Researcher: The target is a bacterial HD domain-containing protein, with this sequence: MSALYTLQAGDPWQRREVARALPRLAEIAPPLREQAVTAWASAWLSSTHSTLEEMPYSLQAPDYRLLDHTNEVADTGILLADYAWEHWGVALDQDTLLAALLLHDIDKALLYTRDGDAVVADRTRAGLPHGVLGAMLLKEASLPDRVVALVGTHTTTSPVRTEGPEAWVLHYADLFACDHAFGQAEGTVPFFQRV

The starting antibody Fv, numbered sequentially along its heavy (HC) and light (LC) chains, is: VH: EVKLVESGGGLVKPGGSLKLSCTASGITLALRGMSWVRQIPEKRLEWVASILVLGETNYPDSVKGRFTISRDNVRNILYLQMSSLRSEDTALYYCARVPPLDYWGQGTLVTVSS VL: DIVMTQAAFSNPVTLGTSASISCRSTKSLLNSYGNNNLYWYLQKPGQSPQLLIYQVSNLYSGVPDRFSSSGSGTDFTLRISRVEAEDVGVYYCAQLFPKPYTFGGGTKLEIK

Modelled complex:
């Protein structure tokens, strides 16, 4: 049986490297924080990438790093949540939101690899859509069902959306970061120009 | 892990001043709204100050003009400057993360007594 | 200011049975944006308050599913379906929008 990934905690140094790369993880309470670190360690150590920093975000923008995207989305989502609270009285579960923000693209560590300077699809994960592979990993890492659902349905093409403010905060924070990155890459169309 | 530790409490005479600190780790105060909430022992919780991400501050009438919330985003420390203290300000003072007040420190005791 | 009112003590309960705690506000907690701003906190002996329920009925992460809450307008109820010894403490309801934030006087959970 071919494994898509190996669920593994990582050693203390590997866990420290995940925490260093994703500083907002420290803002999540245990046990959720430890589950998120385990999920990232599993994705990273099952990937073709020797460092977390070299993981790519997408085929179309090969210089855009997965960690930069993830941290940008996390910071933007936190700011959107603050605005929604202060101006509308919208409350969120901050740990759930942060976990979803930090985990939403985790499967891209597995879905993409490099061939020279190009980013290419990893053939061992062919046929698994973005979002589905991430949700599978998170469920096996014992992430709460709401986090799994938020991640699994976050893509713009998902036929089903998770309800609630965590979902639409994640959605717009994600698109905000993507449109900046895609505007820097030739041959891409930002989300705000798509119908 | 988020950790909020209050300090600077103590005994002070009526009319005196005191500055409380809340040292934060595992959270970036520049990105969060923060509040101070006090508790008279075995009694009601009372909100006393908030600071928003962009720096706007809010106070209830009971402390407005006497208390000032501020923060040092570089050192990651939240402050409560209290002046013109009264006996009814005697309480355990907590700092707490917003939204909603979901992480609280352990509190620092302020006693205002002759 | 919105005043939040709770009884100081719950009806005593036997471990493993259910308990209910009531809260009332002097004004509707449903704001003009459609958000219902009732929150529940537990303060265990010697500890700071911990969030249980946000916006009336949403269970905060890490809180056991034996806790639930319902209500609307000005009347709210927290329920604990299978009371455990660790549930001992004081339960506060709170309204956290608009400012000033206001808290109920707390209800002490009593076990027989």
């Amino acid at each position: 049986m071919s494994a898509l990934y190996t669920l593994q905690a990582g050693d203390p140094w590997q866990r420290r490297e995940v925490a260093r790369a994703l500083p907002r993880l420290a803002e999540i309470a245990p046990p959720l924080r430890e589950q998120a670190v385990t999920a990232w360690a599993s994705a990273w150590l099952s990937s073709t990438h020797s460092t977390l920093e070299e993981m790519p975000y997408s085929l179309q923008a090969p210089d855009y790093r997965l960690l930069d995207h993830t941290n940008e989305v996390a910071d933007t989502g936190i700011l959107l949540a603050d605005y929604a609270w202060e101006h509308w009285g919208v409350a969120l579960d901050q740990d759930t939101l942060l976990a979803a923000l930090l985990l939403h693209d985790i499967d891209k560590a597995l879905l993409y690899t490099r061939d020279g300077d190009a980013v290419v699809a990893d053939r061992t994960r062919a046929g698994l859509p973005h979002g589905v592979l991430g949700a599978m990993l998170l469920k096996e890492a014992s992430l709460p069902d709401r986090v799994v659902a938020l991640v699994g349905t976050h893509t713009t093409t998902s036929p089903v959306r998770t309800e609630g403010p965590e979902a639409w905060v994640l959605h717009y924070a994600d698109l905000f970061a993507c449109d900046h990155a895609f505007g820097q890459a030739e041959g891409t169309v930002p989300f705000f120009q798509r119908v | 892990e988020v950790k909020l530790v209050e300090s600077g409490g103590g005994l002070v005479k009526p009319g005196g001043s005191l500055k409380l600190s809340c040292t934060a780790s595992g959270i970036t105060l520049a990105l969060r709204g923060m509040s101070w909430v006090r508790q008279i022992p075995e009694k009601r919780l009372e909100w006393v100050a908030s600071i928003l991400v962009l720096g706007e501050t809010n106070y209830p009438d009971s402390v407005k003009g006497r208390f000032t919330i501020s923060r040092d985003n570089v050192r990651n420390i939240l402050y409560l400057q209290m002046s013109s203290l009264r006996s009814e300000d005697t309480a355990l003072y907590y700092c707490a993360r917003v939204p909603p007040l979901d992480y609280w420190g352990q509190g620092t005791l302020v006693t205002v007594s002759s | 200011d919105i005043v939040m009112t709770q009884a100081a003590f719950s009806n005593p309960v036997t471990l493993g049975t259910s308990a209910s705690i009531s809260c009332r506000s002097t004004k509707s907690l449903l704001n003009s944006y459609g958000n219902n701003n009732l929150y529940w906190y537990l303060q265990k002996p010697g500890q700071s308050p911990q969030l249980l329920i946000y916006q009336v009925s949403n269970l905060y992460s890490g809180v056991p599913d034996r806790f639930s809450s319902s209500g609307s307008g000005t009347d709210f109820t927290l329920r604990i379906s299978r009371v455990e010894a660790e549930d001992v403490g004081v339960y506060y309801c709170a309204q956290l929008f608009p400012k000033p934030y206001t808290f109920g006087g707390g209800t002490k959970l009593e076990i027989k």

Modeller: Every structure and binding outcome here is predicted, not measured.

Researcher: The first step is HC P100M/LC S32K. Will the target be bound less tightly?

Modeller: No, more tightly, the prediction says, so this becomes the incumbent. In CDR-H3, HC Pro100 meets only target Trp85, while the longer, flexible methionine also reaches Ala91 and Leu92. LC position 32 has no lasting contact before or after. Extra hydrophobic packing may help, but the changes aren't separated.

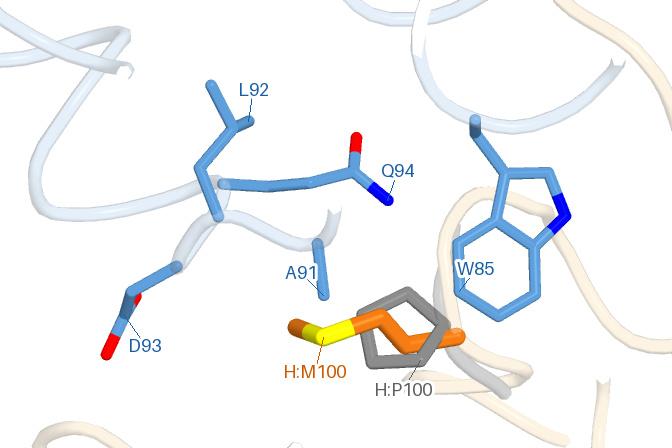
HC P100M beside target Trp85, Ala91 and Leu92, with the old side chain gray, the new one orange and target residues blue. These views use one predicted model apiece and draw its polar contacts as dashes; the text follows the consensus of the predictions, so the two can differ.

Researcher: Would LC Y54F/S61T bind better or worse than the incumbent?

Modeller: About the same is expected, so neither change is kept. The framework ring at LC 54 rests against target Ala91 and Asp93 with or without its hydroxyl. In CDR-L2, LC Thr61 preserves serine's hydrogen bonding to target Asp93 and extends it to Thr96.

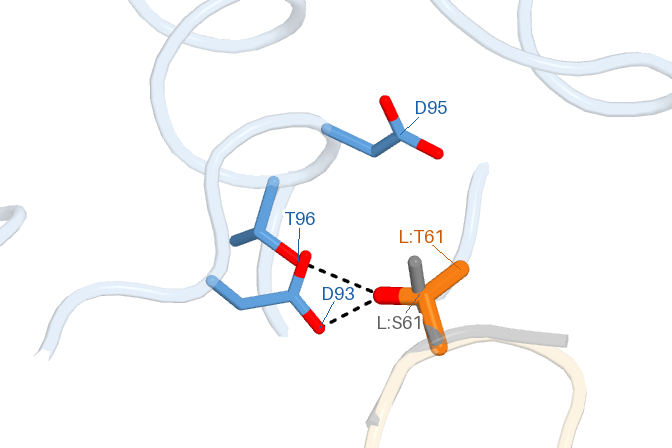
LC S61T with target Asp93, Asp95 and Thr96.

Researcher: Tighter or looser binding after LC Y33N/L96I/F97K?

Modeller: Looser, as modelled. In CDR-L3, LC Phe97 lies across target His87, Trp88 and Gly89, whereas lysine turns to Trp85 and a salt bridge with Glu86. LC Asn33 replaces ring packing on target Trp88 with a backbone hydrogen bond, and LC Ile96 keeps leucine's contact with Trp85. The polar gains may not repay the lost aromatic packing.

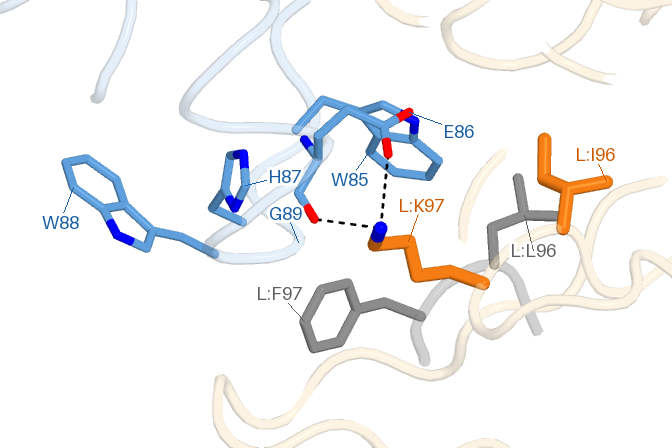
LC L96I/F97K along target residues Trp85 to Gly89.

Researcher: Does HC R32T/LC N35S/LC S61L weaken binding?

Modeller: Yes, in the prediction. Threonine in CDR-H1 gives up HC Arg32's salt bridge to target Glu27 and its packing against Ile78. LC Ser35 still bonds to the target's Trp88 backbone but leaves Gly89 and Val90. LC Leu61 lacks the hydroxyl that serves target Asp93. Any of these could contribute.

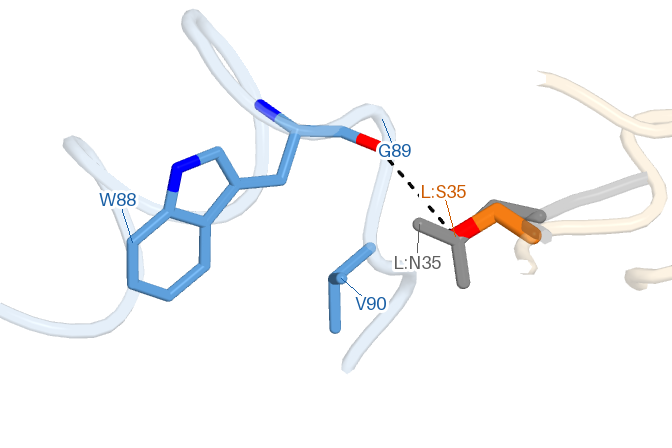
LC N35S near target Trp88, Gly89 and Val90.

Researcher: How does HC R97Q/LC Y39F compare with the incumbent?

Modeller: It is predicted to bind worse. HC Arg97 lies against target Gln94, which the shorter glutamine only grazes, and HC Asp102 loses its hydrogen bond there. LC Phe39 keeps tyrosine's packing against target Trp85 and Ala91. The visible damage is mostly around the target's Gln94, though the missing hydroxyl could matter too.

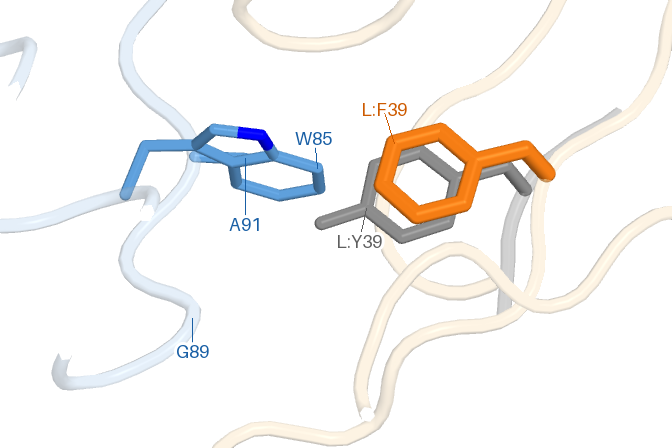
LC Y39F beside target Trp85, Gly89 and Ala91.

Researcher: Tighter or looser with LC N31V alone?

Modeller: The prediction is looser. In CDR-L1, LC Asn31 hydrogen-bonds to the target's Trp88 backbone, which valine's side chain cannot do. LC Asn35 loses its bond there too, and HC Pro99 and Asp102 lose theirs to target Gln94. The cost may come from this wider disturbance.

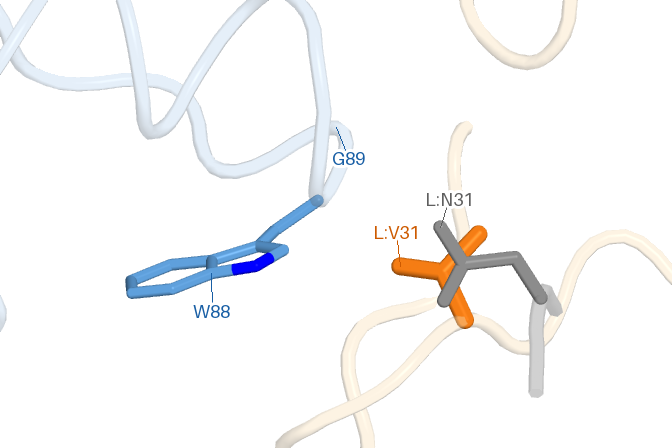
LC N31V next to target Trp88 and Gly89.

Researcher: Will LC F97Y hold the target less tightly?

Modeller: Yes, that is the computed result. Tyrosine keeps contact with target His87 and Gly89 but loses Trp88, and a new salt bridge from HC Arg97 to target Glu27 doesn't compensate. The added hydroxyl may keep the ring from seating as phenylalanine does.

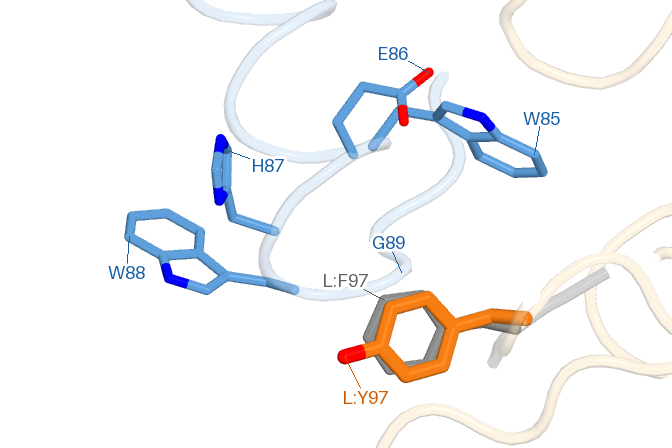
LC F97Y with target His87, Trp88 and Gly89.

Researcher: Is HC G26K/LC Y33T better or worse?

Modeller: Neither; predicted binding is about level, and the incumbent stays. HC Lys26 leans on target Ala26, which glycine only brushes. LC Thr33 gives up tyrosine's contact with target Trp88, and LC Asn31 and Asn35 lose their bonds to that backbone. Those bonds seem dispensable here, unless gains elsewhere offset them.

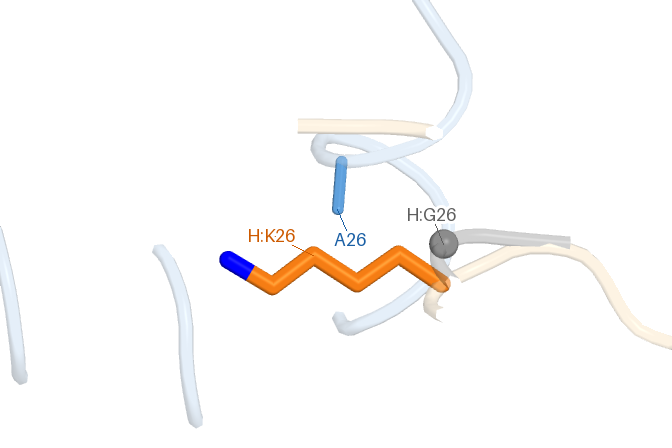
HC G26K beside target Ala26.

Researcher: Tighter or looser after HC R32N/HC G33A/LC N31S?

Modeller: Far looser in the model, and the pose shifts. HC Asn32 hydrogen-bonds to target Glu27 and Gln94 but loses arginine's salt bridge and Ile78 packing. HC Ala33 drops glycine's backbone bond to target Asp82, and LC Ser31 lets go of Trp88. Other CDR-H1 contacts vanish too, so no single change can be blamed.

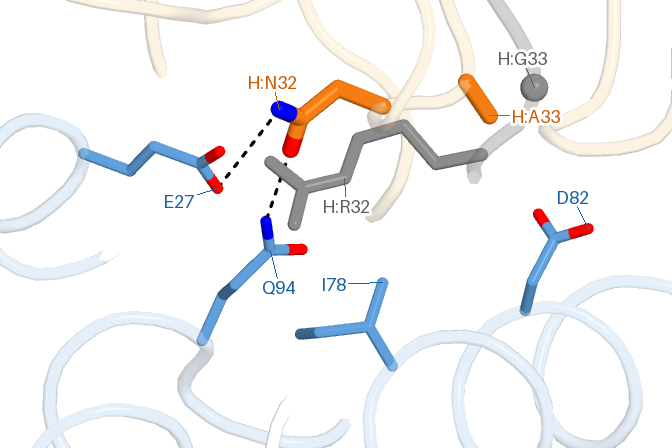
HC R32N/G33A with target Glu27, Ile78, Asp82 and Gln94.

Researcher: Will binding be weaker after HC L52S/HC M100P/LC N37S?

Modeller: No, it is predicted to be equally tight, and the incumbent stands. In CDR-H2, HC Ser52 touches target Glu86 as leucine does. LC Ser37 loses only a faint contact with target Gly89. Restoring HC Pro100 gives up target Ala91 and Leu92, although LC Tyr54 regains Leu92. That tempers any credit given to methionine earlier.

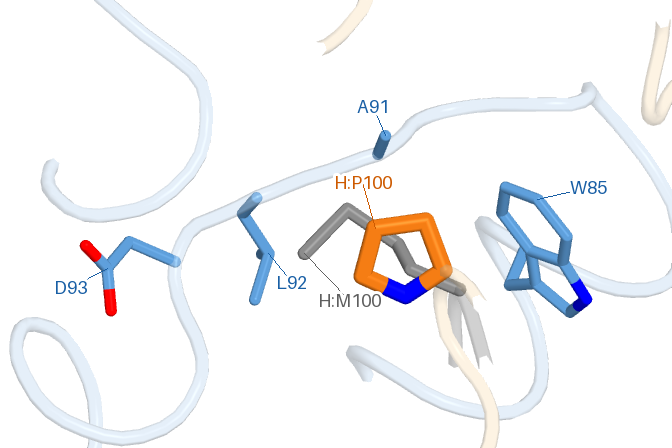
HC M100P near target Trp85, Ala91 and Leu92.

Researcher: Would HC L31F/LC Y39K/LC F97R fare better or worse?

Modeller: Far worse, by prediction, and the model cannot place the binder reliably, so the new contacts are unknown. HC Leu31 ordinarily fits against target Asp75, Ile78 and Leu79, LC Tyr39 against Trp85 and Ala91, and LC Phe97 against His87 to Gly89. Enlarging the leucine while charging both aromatic sites plausibly disrupts too much packing.

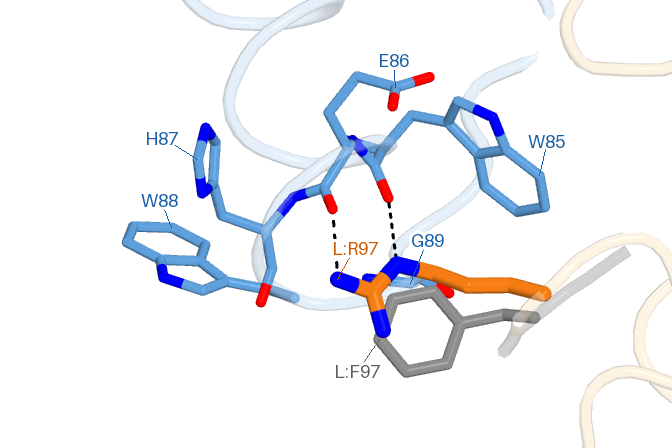
LC F97R with target residues Trp85 to Gly89.

Researcher: Tighter or looser with HC L52V/LC N35Q?

Modeller: Neither, really, in the prediction, so both are dropped. HC Val52 still meets target Glu86. LC Gln35 loses asparagine's hold on target Trp88, Gly89 and Val90, and LC Asn31 and Tyr33 also leave Trp88. The contacts don't explain why this costs so little.

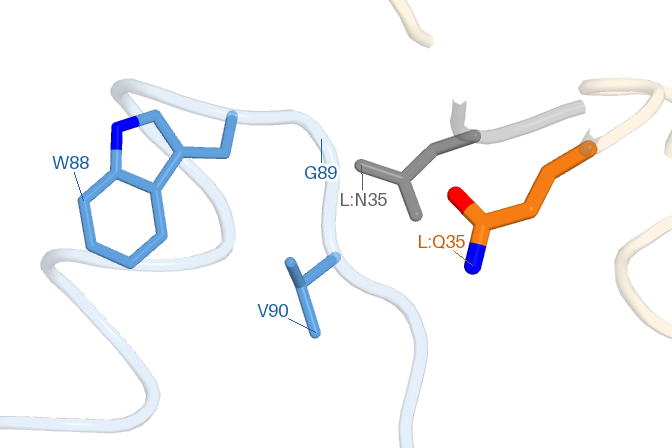
LC N35Q near target Trp88, Gly89 and Val90.

Researcher: Will LC N37Q loosen the hold on the target?

Modeller: No, it is predicted to tighten it, and this becomes the incumbent. In CDR-L1, LC Asn37 only skims target Gly89, while glutamine hydrogen-bonds to its backbone. One extra methylene apparently brings the amide within reach.

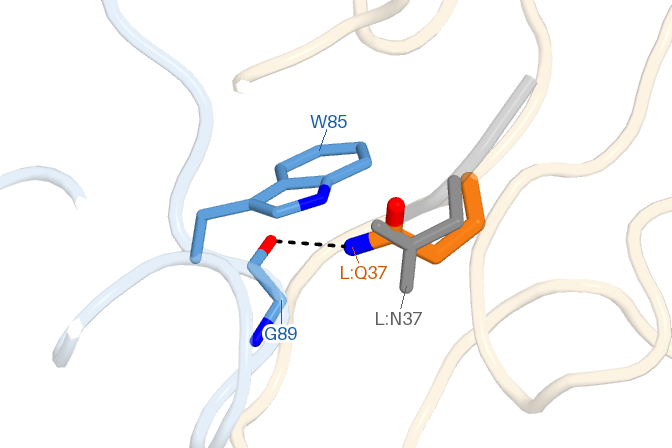
LC N37Q with target Trp85 and Gly89.

Researcher: Better or worse with HC P99L?

Modeller: Worse than the incumbent, as computed. Leucine keeps proline's packing against target Trp85 and Gln94 and adds Asp82. However, HC positions 98 and 99 lose their backbone bonds to target Gln94, and HC Val98 leaves Trp85. Proline's rigid ring probably helps shape CDR-H3.

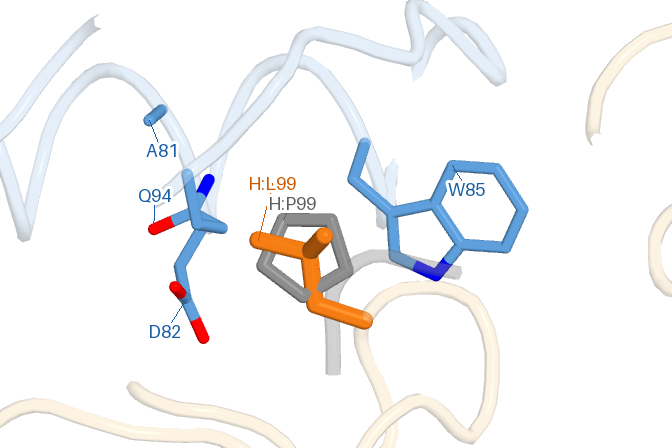
HC P99L among target Asp82, Trp85 and Gln94.

Researcher: Tighter or looser after HC L52E?

Modeller: Far looser is the prediction. Glutamate still contacts target Glu86, but now negative charge faces negative charge, and CDR-H3 loses backbone bonds to target Gln94. Since serine and valine are tolerated here in combinations, repulsion is a likelier cause than the loss of leucine.

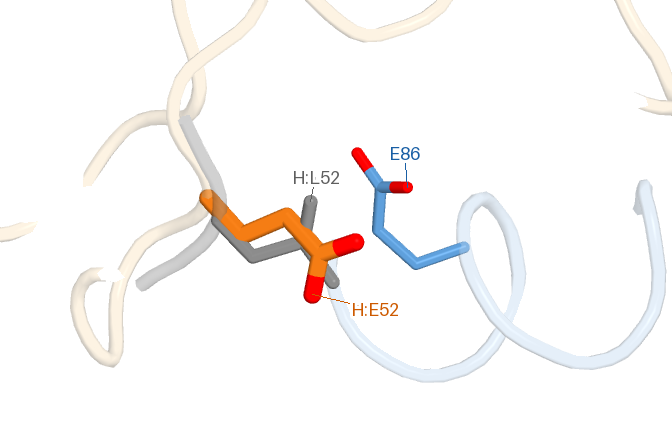
HC L52E facing target Glu86.

Researcher: Will the target be bound less tightly after HC L31R?

Modeller: Yes, much less tightly in the model. Arginine gains a salt bridge with target Asp75 but abandons leucine's packing against Ile78 and Leu79. It also sits near the target's positive Arg24, as HC Arg32 now does, and HC Thr28 loses its bond to that residue. Lost packing and crowded charges seem to outweigh the bridge.

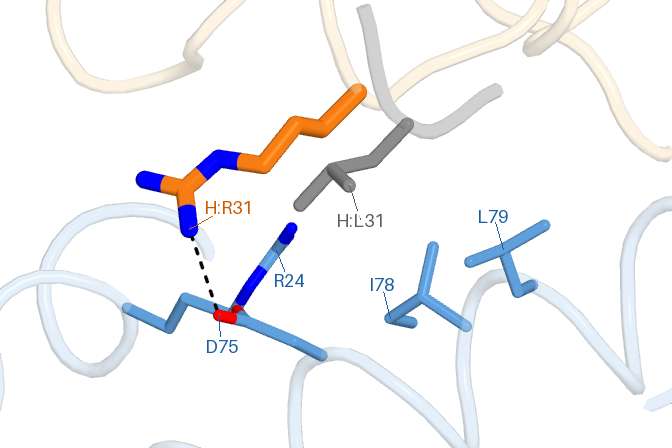
HC L31R among target Arg24, Asp75, Ile78 and Leu79.

Researcher: Would HC L52K/V98R/D102S bind better or worse?

Modeller: Better, by prediction, and it becomes the incumbent. HC Arg98 keeps valine's contact with target Trp85 and adds a salt bridge to Glu86. HC Lys52 rests against that same glutamate without a bridge. HC Ser102 gives up aspartate's bond to target Gln94, and HC positions 98 and 99 lose their backbone bonds there, while HC Arg32 gains one. Positive charge near the target's Glu86 is a plausible benefit, though no change is isolated.

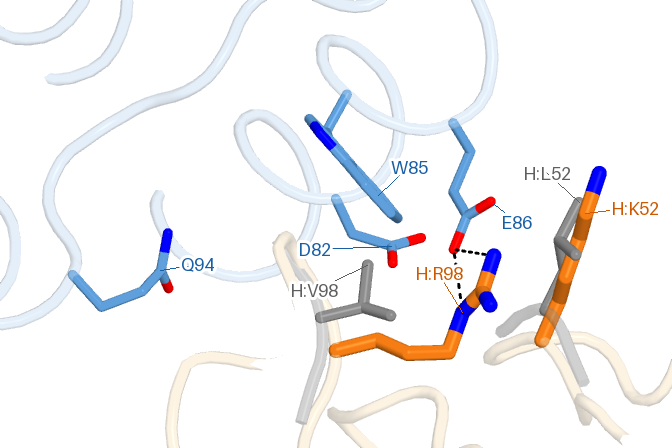
HC L52K/V98R with target Asp82, Trp85, Glu86 and Gln94.

Researcher: Which design is best overall?

Modeller: That one, carrying HC L52K/V98R/P100M/D102S and LC S32K/N37Q. It is predicted to bind far better than the start, with a confidently modelled interface.

Its sequence is: VH: EVKLVESGGGLVKPGGSLKLSCTASGITLALRGMSWVRQIPEKRLEWVASIKVLGETNYPDSVKGRFTISRDNVRNILYLQMSSLRSEDTALYYCARRPMLSYWGQGTLVTVSS VL: DIVMTQAAFSNPVTLGTSASISCRSTKSLLNKYGNNQLYWYLQKPGQSPQLLIYQVSNLYSGVPDRFSSSGSGTDFTLRISRVEAEDVGVYYCAQLFPKPYTFGGGTKLEIK

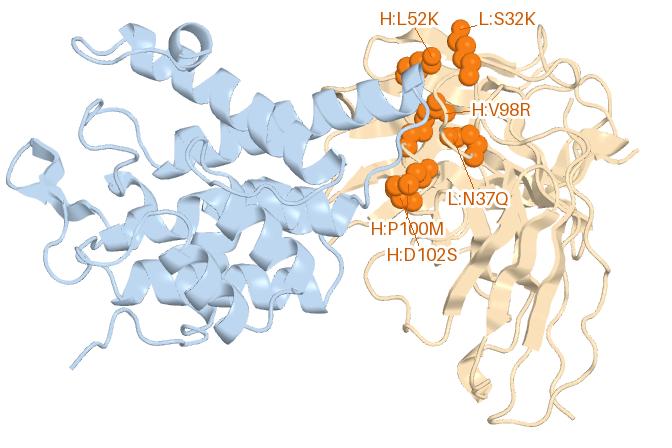
The final complex, with the target pale blue, the binder pale orange and side chains that differ from the start as orange spheres.

Researcher: What does this target want from a binder?

Modeller: The predictions favor nonpolar packing around target Trp85, supplied by HC Pro99, HC Met100, LC Leu96 and LC Tyr101, and a leucine at HC 31 against target Ile78 and Leu79. They favor positive side chains facing acidic ones: HC Arg32 and Arg97 at target Glu27, and HC Arg98, with Lys52 nearby, at target Glu86.

Along the target's backbone from Trp88 to Ala91, they favor amides of the right reach, notably LC Asn31 and Gln37. A small hydroxyl at LC 61 suits target Asp93. Phenylalanine remains the preferred residue tried at LC 97, although it has no clear contact in the final model.

They disfavor an acid at HC 52, arginine at HC 31 near target Arg24, and leucine in place of HC Pro99. A new salt bridge looks most useful when the packing around it survives.